User: This minibinder, 76 residues long, is designed against a lytic transglycosylase from Morganellaceae. How does it sit on its target?

Target: MSQSYFYCETWSLGYQKAHNLLSEEEAYQKHLKGKPYTVLVGSNSRPSCVISIIKTKDFVSVEFLDDNLKEYLSYQFHVLENEKLFLTMVVYREFAEKEGEGEGLLNVSKGTCFFYKKDGTYTIREETFKPHTVIEKEGFSDLKENYDTFPEFGCYESLIQKER

Starting design: MRFDPEDLSFLSLDELKSRLRKLDSNADKFIIEVSDNQFKVEIPLDEDSDDEVEALFYYDPEIDIVSLLNAKKIKK

Predicted structure:
Amino acid sequence: MSQSYFYCETWSLGYQKAHNLLSEEEAYQKHLKGKPYTVLVGSNSRPSCVISIIKTKDFVSVEFLDDNLKEYLSYQFHVLENEKLFLTMVVYREFAEKEGEGEGLLNVSKGTCFFYKKDGTYTIREETFKPHTVIEKEGFSDLKENYDTFPEFGCYESLIQKER
Amino acid sequence: MRFDPEDLSFLSLDELKSRLRKLDSNADKFIIEVSDNQFKVEIPLDEDSDDEVEALFYYDPEIDIVSLLNAKKIKK
Repeated sequence: MSQSYFYCETWSLGYQKAHNLLSEEEAYQKHLKGKPYTVLVGSNSRPSCVISIIKTKDFVSVEFLDDNLKEYLSYQFHVLENEKLFLTMVVYREFAEKEGEGEGLLNVSKGTCFFYKKDGTYTIREETFKPHTVIEKEGFSDLKENYDTFPEFGCYESLIQKER
Repeated sequence: MRFDPEDLSFLSLDELKSRLRKLDSNADKFIIEVSDNQFKVEIPLDEDSDDEVEALFYYDPEIDIVSLLNAKKIKK
């Protein structure tokens, strides 16, 4: 099936629902004006992915949701000149199978954060819980997978790639 | 649950502080810098409970956006 896009003002992770659904025309007007809006991928009630676009703050995020609507992977981008995007942060989470065996409200068993800088340096922070461990790594990347293009309205396929 | 810390992501720092003051006028005093661009906040879970959430945020100063990294339940 082809990919469907729906729109809203915000997606509430806590309530797991869209706040103020937008028509395609309303979302298009927000896109043109750089006003905040959200793209819901595949469904307006159980999206596989949520894209937050706040161009006036030079920000785009992509949040991938599992079958329980919990965010297991997210990307954050800065909007640069000439319609470019630079991936600055990746968050990955694994959840414990049994309630209470993980850490925090999301019952996380492992969390990984990547922090990228434009000069090619990056840091990785990996945490596991129960028992708690922290591993921090540093490295250098050629940044080939860190650049993307700010989307034309309705054209979000590049942003929803999980292979970065 | 009356308030979910997961709904605090992608706010400006000032917007986050404003939301926190609505929950507790002293909430600003519970912002604890942990490391470079990371801070913790103790947030009431709801009015009916003495439970709080300790939330870890990442702050991106280049674009003035906070992001929730983690949260855990604590008891007062």

Advisor: It lies against the target's strands and neighbouring loops. In the binder's opening loop, F10 rests on target S52, F59 and S61. Binder strand 3 brings Y58 against target M89 and F115, while strand 4 hydrogen-bonds to target Q76, R93 and L105. All structures and outcomes here, whether gains, losses or ties, are computed rather than measured.

User: What do the binder swaps M1I+K73V do?

Advisor: Computed binding is essentially unchanged, so the starting design remains the current lead. Position 1, in the opening loop, has no lasting contact either way. On strand 4, V73 only grazes target L105, where the lysine had no stable partner.

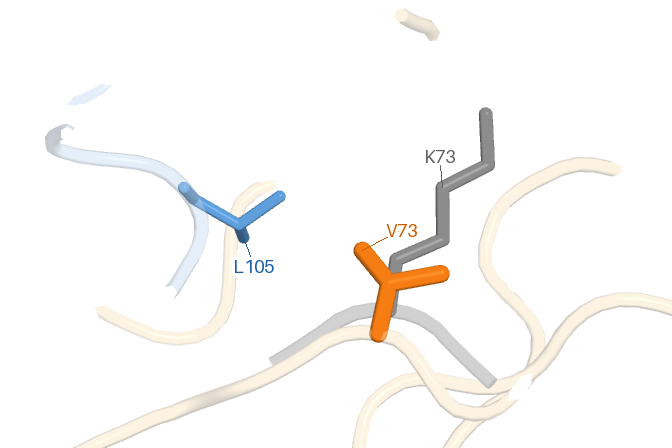
K73V beside target L105, with the old side chain gray, the new one orange and target residues blue. Here and below, any dashes link polar atoms that lie close in one sampled model; a bond that most other predictions lack is treated as absent in the text.

User: And D4R+K72R?

Advisor: The modelled interface improves greatly, and this variant becomes the current lead. Loop residue D4 simply touched target G14; the longer arginine also hydrogen-bonds to its backbone and lies against target Y15. On strand 4, position 72 moves from target E103 to F129, whose ring suits arginine's flat end. The pose shifts too, costing binder E15 its salt bridge to target K57, and neither swap can be credited alone.

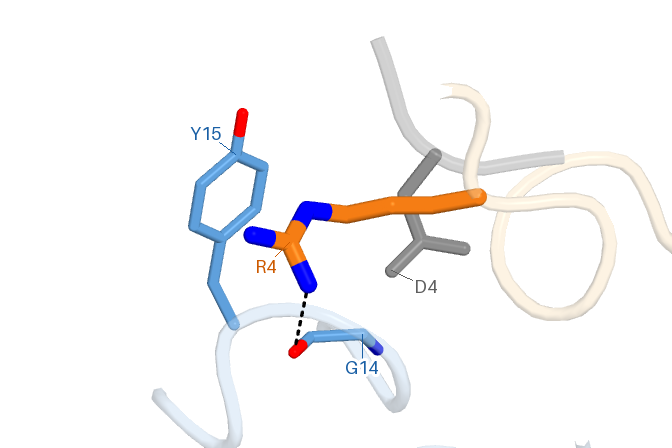
D4R with target G14 and Y15.

User: What about D7H+F10L+I65L+L69W?

Advisor: Computed binding drops sharply, and the pose moves. Loop residue D7 hydrogen-bonded to target S12 and the backbone of L13 and G14; histidine keeps none of that. L10 holds target F59 and gains I54 but leaves S52, S61 and E63. On strand 4, L65 keeps the same partners, while W69 loses target M89 and F115, perhaps being too bulky to nestle there.

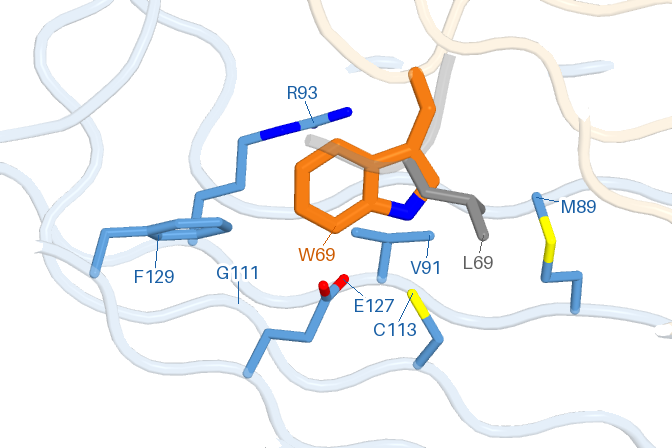
L69W among target M89, R93, C113 and F129.

User: How does Q38P+N70F+A71I+R72F fare?

Advisor: It is expected to reduce affinity. Binder Q38 on strand 2 and N70 on strand 4 give up hydrogen bonds to target R125 and E127, respectively. In exchange, F70 spreads across target R93, C113 and F129, I71 meets L106, and F72 adds H132. The extra nonpolar contact apparently fails to compensate, and proline may also strain the strand.

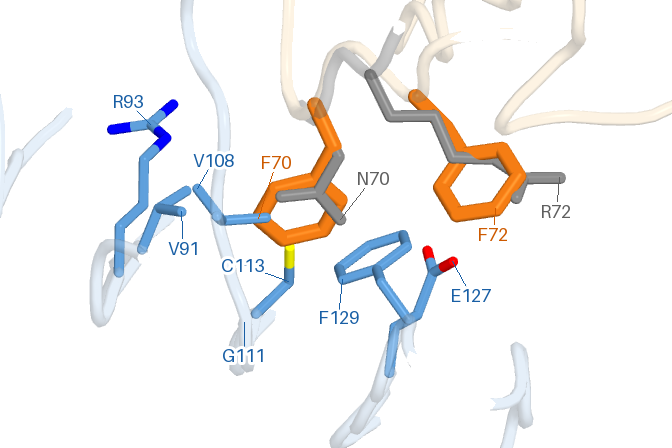
N70F and R72F near target R93, C113, E127 and F129.

User: What happens with F10W+L45M+V53T+L69K?

Advisor: The modelled interface deteriorates badly. W10 keeps phenylalanine's partners, but binder positions 45, in a loop, and 53, on strand 3, both let go of target L106. K69 still lies against target M89, C113 and F115, yet loses the backbone hydrogen bond to R93. A charge probably sits poorly on that nonpolar patch.

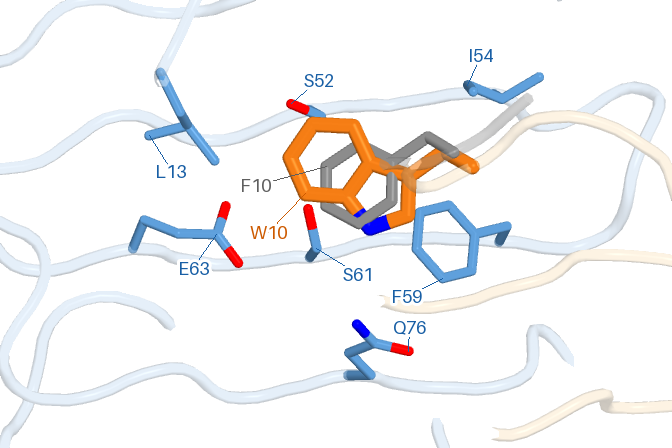
F10W with target S52, F59, S61 and E63.

User: And E6M+F10H, both in the opening loop?

Advisor: Computed binding goes down. M6 keeps glutamate's neighbours and adds target L106. H10 hydrogen-bonds to target E63 and stays on F59, but leaves S52 and S61, so the smaller, more polar ring may cover this surface less well. Binder R4 also loses its bond to target G14.

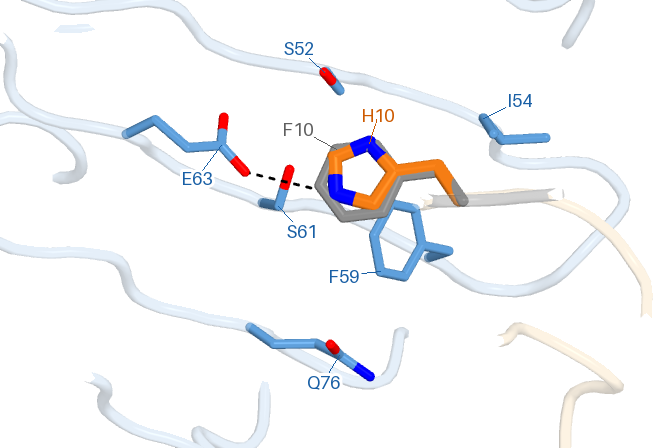
F10H facing target S52, F59, S61 and E63.

User: What does I65F+S67R do on strand 4?

Advisor: Expect a large reduction in affinity. F65 adds target I54 to K57 and F59. R67 trades serine's hydrogen bond with target Q76 for one with S74 and a salt bridge to E71. However, binder F10 loses target S52 and binder L69 loses target M89, suggesting that the larger side chains displace their neighbours.

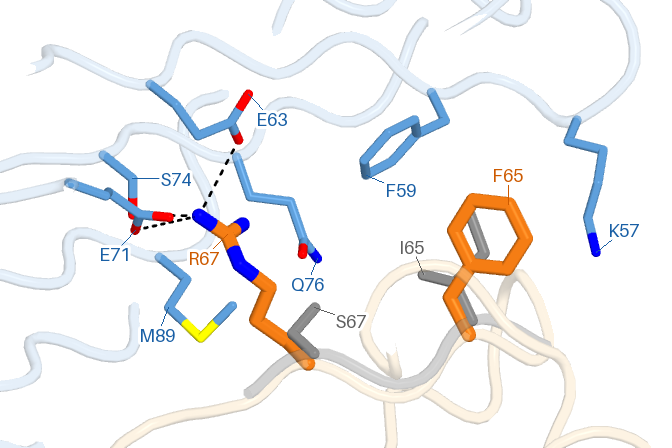
S67R and I65F with target K57, F59, E71, S74 and Q76.

User: How about R4L+E6Y?

Advisor: The modelled interface deteriorates. Leucine cannot make arginine's side-chain hydrogen bond to target G14, and loses Y15 too. Y6 keeps target L13 and reaches L106, but leaves G14 and L105. The opening loop seems to lose part of its hold.

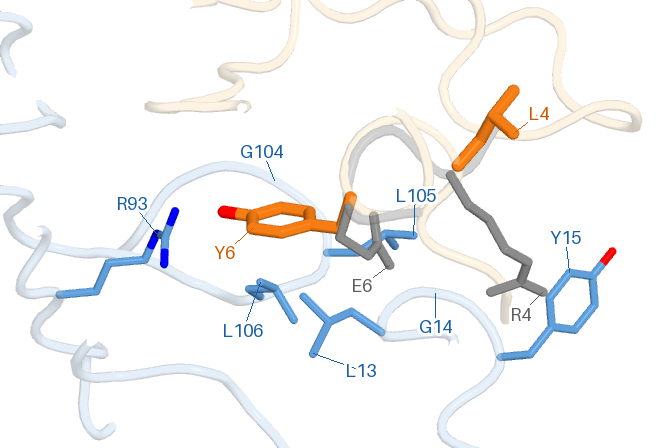
E6Y and R4L near target L13, G14, Y15, L105 and L106.

User: What comes of D7Q+L56V+L68F+R72Q?

Advisor: Computed binding falls steeply, with a shifted pose. Q7 touches target Y15 in place of aspartate's hydrogen bonds to S12, L13 and G14, which may need a short, charged acceptor. The smaller V56, on strand 3, no longer reaches target R125. On strand 4, F68 loses the backbone bond to target R93 and Q72 leaves F129.

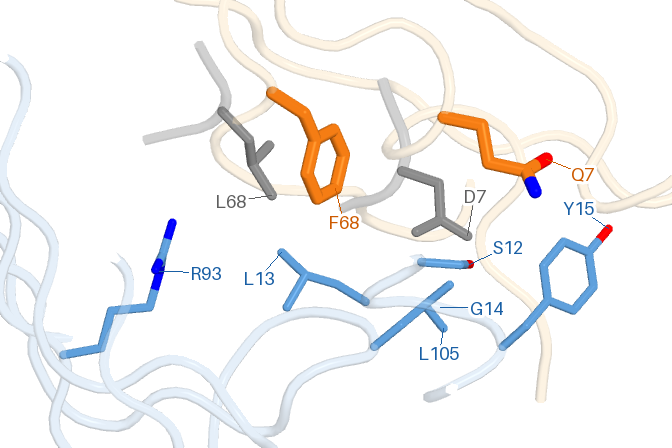
D7Q and L68F with target S12, L13, G14, Y15 and R93.

User: And I65E+L68E?

Advisor: This is expected to reduce affinity severely, and no reliable binding arrangement emerges. In the current lead, I65 lies against target K57 and F59, and L68 makes a backbone bond to R93. Acids might seem suited to those basic neighbours, but removing hydrophobic side chains could unsettle strand 4. There are no trustworthy new contacts to check that against.

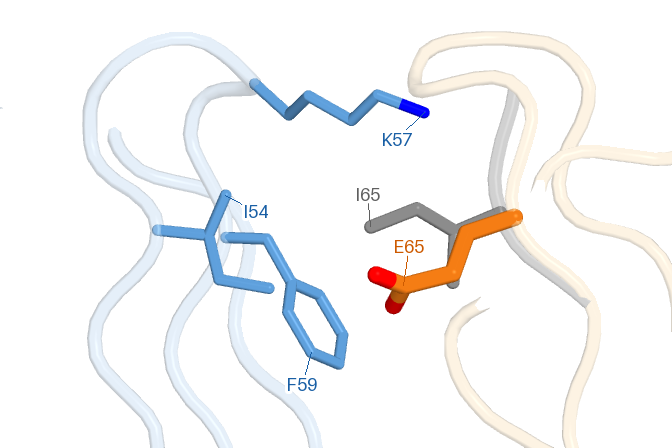
I65E laid onto the current lead's pose, beside target I54, K57 and F59.

User: What about F10W+L56Y+D60E+L69F?

Advisor: Computed binding declines. W10 adds hydrogen bonds to target K57 and Q76, E60 on strand 3 reaches T88 as well as H78, and F69 adds R125. Against that, Y56 only skims target R125, and binder R4 loses G14. The contacts do not clearly explain why the losses prevail.

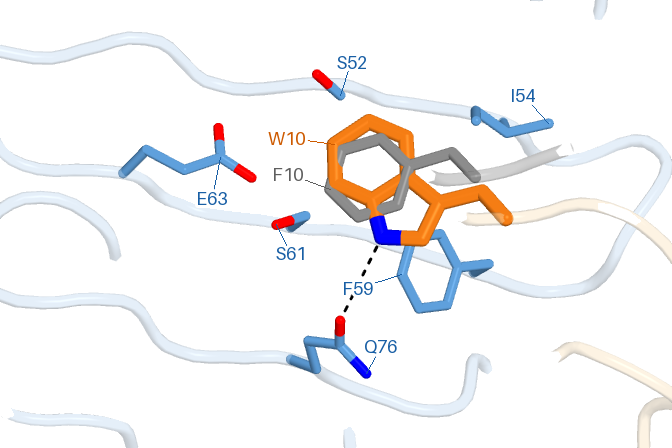
F10W among target S52, I54, F59, E63 and Q76.

User: How does S12Y+L69Q do?

Advisor: The modelled interface deteriorates markedly. Binder Y12, in the opening loop, leans on target K57, which serine hardly reached. Q69 keeps the backbone bond to target R93 but abandons M89, C113 and F115. A polar amide is probably a poor replacement for leucine against those nonpolar side chains.

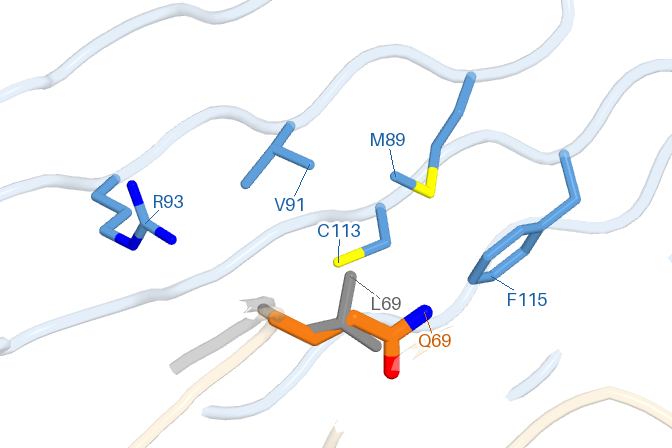
L69Q with target M89, R93, C113 and F115.

User: And E6F+E62R+I65M+L68A?

Advisor: Computed binding goes far down. F6 exchanges target L13, G14 and L105 for L106. Loop residue R62 still touches target H78, but brings a positive charge close to K118, where repulsion is likely. M65 keeps isoleucine's partners, while A68 loses the backbone bond to target R93.

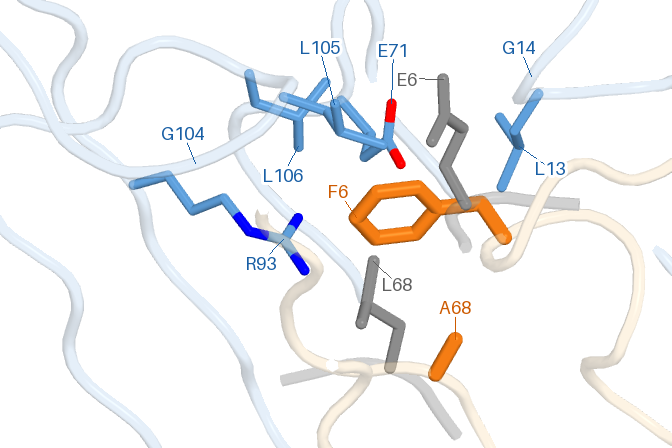
E6F and L68A near target L13, G14, R93, L105 and L106.

User: What does S9Q+Q38L+I43M+K73L do?

Advisor: It is expected to enhance affinity, and becomes the current lead with all four swaps carried forward. In the opening loop, Q9 hydrogen-bonds to target E71, where the shorter serine had no steady partner. L73 forms a backbone-to-backbone bond with target L106, previously just brushed. On strand 2, L38 rests against target R125 instead of hydrogen-bonding, and position 43 stays out of the interface. The new bonds plausibly help, though no swap is isolated.

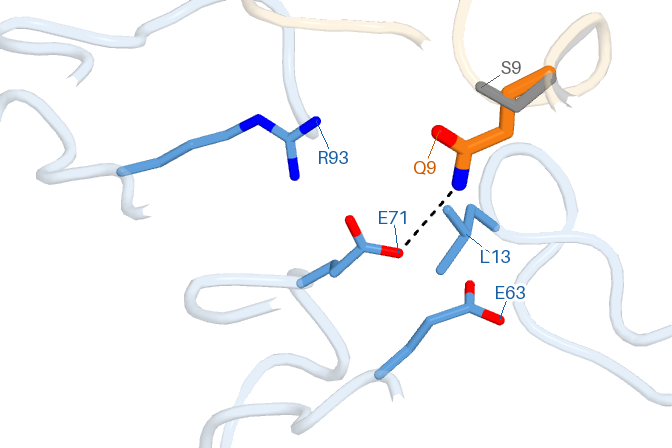
S9Q with target L13, E63, E71 and R93.

User: How about V34L+L45Y+Y58R+I63P?

Advisor: The modelled interface deteriorates. L34, on strand 1, loses a faint touch with target R125, while Y45 settles against L106. R58 keeps target M89 and F115 but puts a charge beside them. Loop residue P63 loses target F59, and binder D60 and E62 both release target H78, so proline may be reshaping that turn.

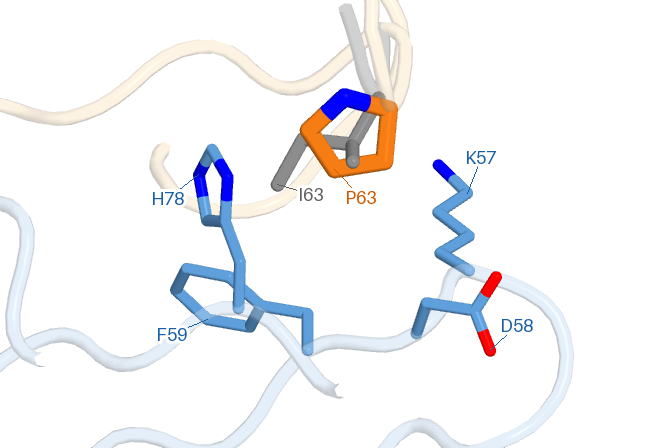
I63P with target K57, F59 and H78.

User: And S12V+L56A+D60E+R72I?

Advisor: Computed binding drops heavily, and the binder finds no dependable placement. In the current lead, D60 hydrogen-bonds to target H78 and R72 lies on F129, while binder S12 and L56 make only glancing contacts. Without a credible structure, the cause remains open.

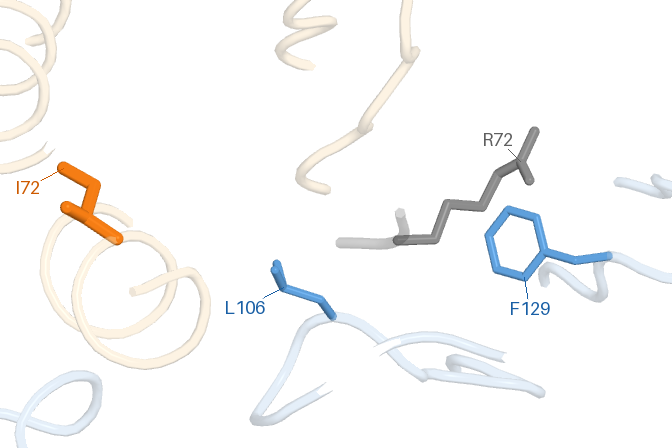
R72I laid onto the current lead's pose, near target L106 and F129.

User: What happens with R4N+D64N+L69Y+K75R?

Advisor: A large loss of affinity is expected, and the pose shifts. The shorter N4 loses the bond to target G14. On strand 4, neutral N64 forfeits both the salt bridge and the backbone bond to target K57, and Y69 exchanges M89 for V91. Position 75, in the tail, stays unengaged. The lost polar links are plausible causes.

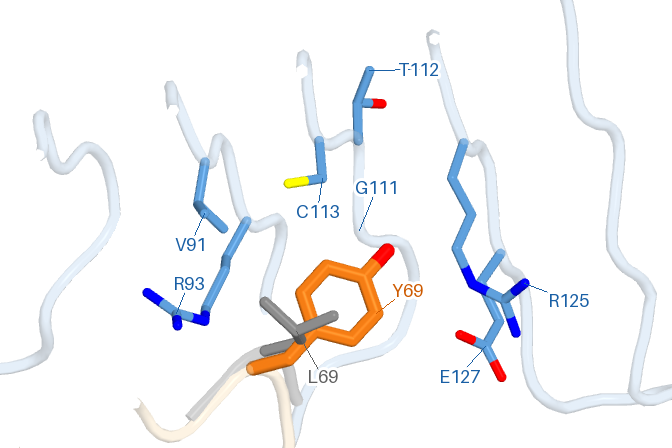
L69Y among target V91, R93 and C113.

User: What about R4E+L38F+V53P+Y58W?

Advisor: The modelled interface deteriorates substantially. E4 cannot donate arginine's hydrogen bond and merely grazes target G14. F38 adds target F115, and W58 keeps M89 and F115. P53 moves from target L106 to L105, and may disturb strand 3 because proline lacks a backbone NH.

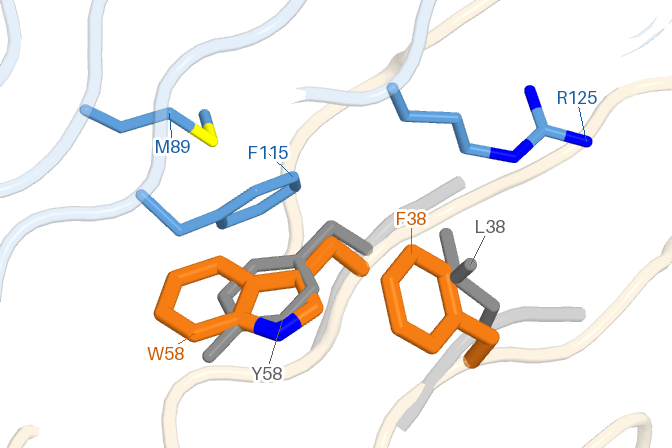
Y58W and L38F with target M89, F115 and R125.

User: Which design comes out best overall?

Advisor: The one carrying D4R+S9Q+Q38L+I43M+K72R+K73L. Its computed binding is far above the starting design's, and its interface is predicted with confidence.

Final design: MRFRPEDLQFLSLDELKSRLRKLDSNADKFIIEVSDNLFKVEMPLDEDSDDEVEALFYYDPEIDIVSLLNARLIKK

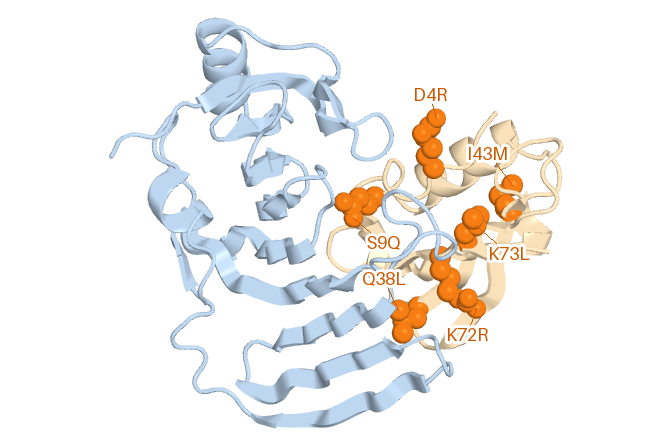
The whole final complex, with the target pale blue, the binder pale orange and side chains that differ from the start as orange spheres.

User: So what does this target want from a binder?

Advisor: The predictions favor an opening loop held by hydrogen bonds: binder R4 and D7 against target S12 through Y15, and Q9 reaching target E71. They favor moderately sized hydrophobic side chains alongside, with F10, I63 and I65 around target F59, and Y58 and L69 on target M89.

Along strand 4, the preferred pattern is an acid at 64 for target K57, small polar residues at 67 and 70 for target Q76 and E127, and arginine at 72 for target F129. Leucines at 68, 69 and 73 supply backbone bonds to target R93 and L106.

The predictions disfavor variants with polar or aromatic replacements at 69, acids at 65 and 68, a positive charge at 62 near target K118, or prolines in the strands. Since these swaps came in groups, each preference is an inference, but added bulk and extra contacts repeatedly fail to make up for losing existing ones.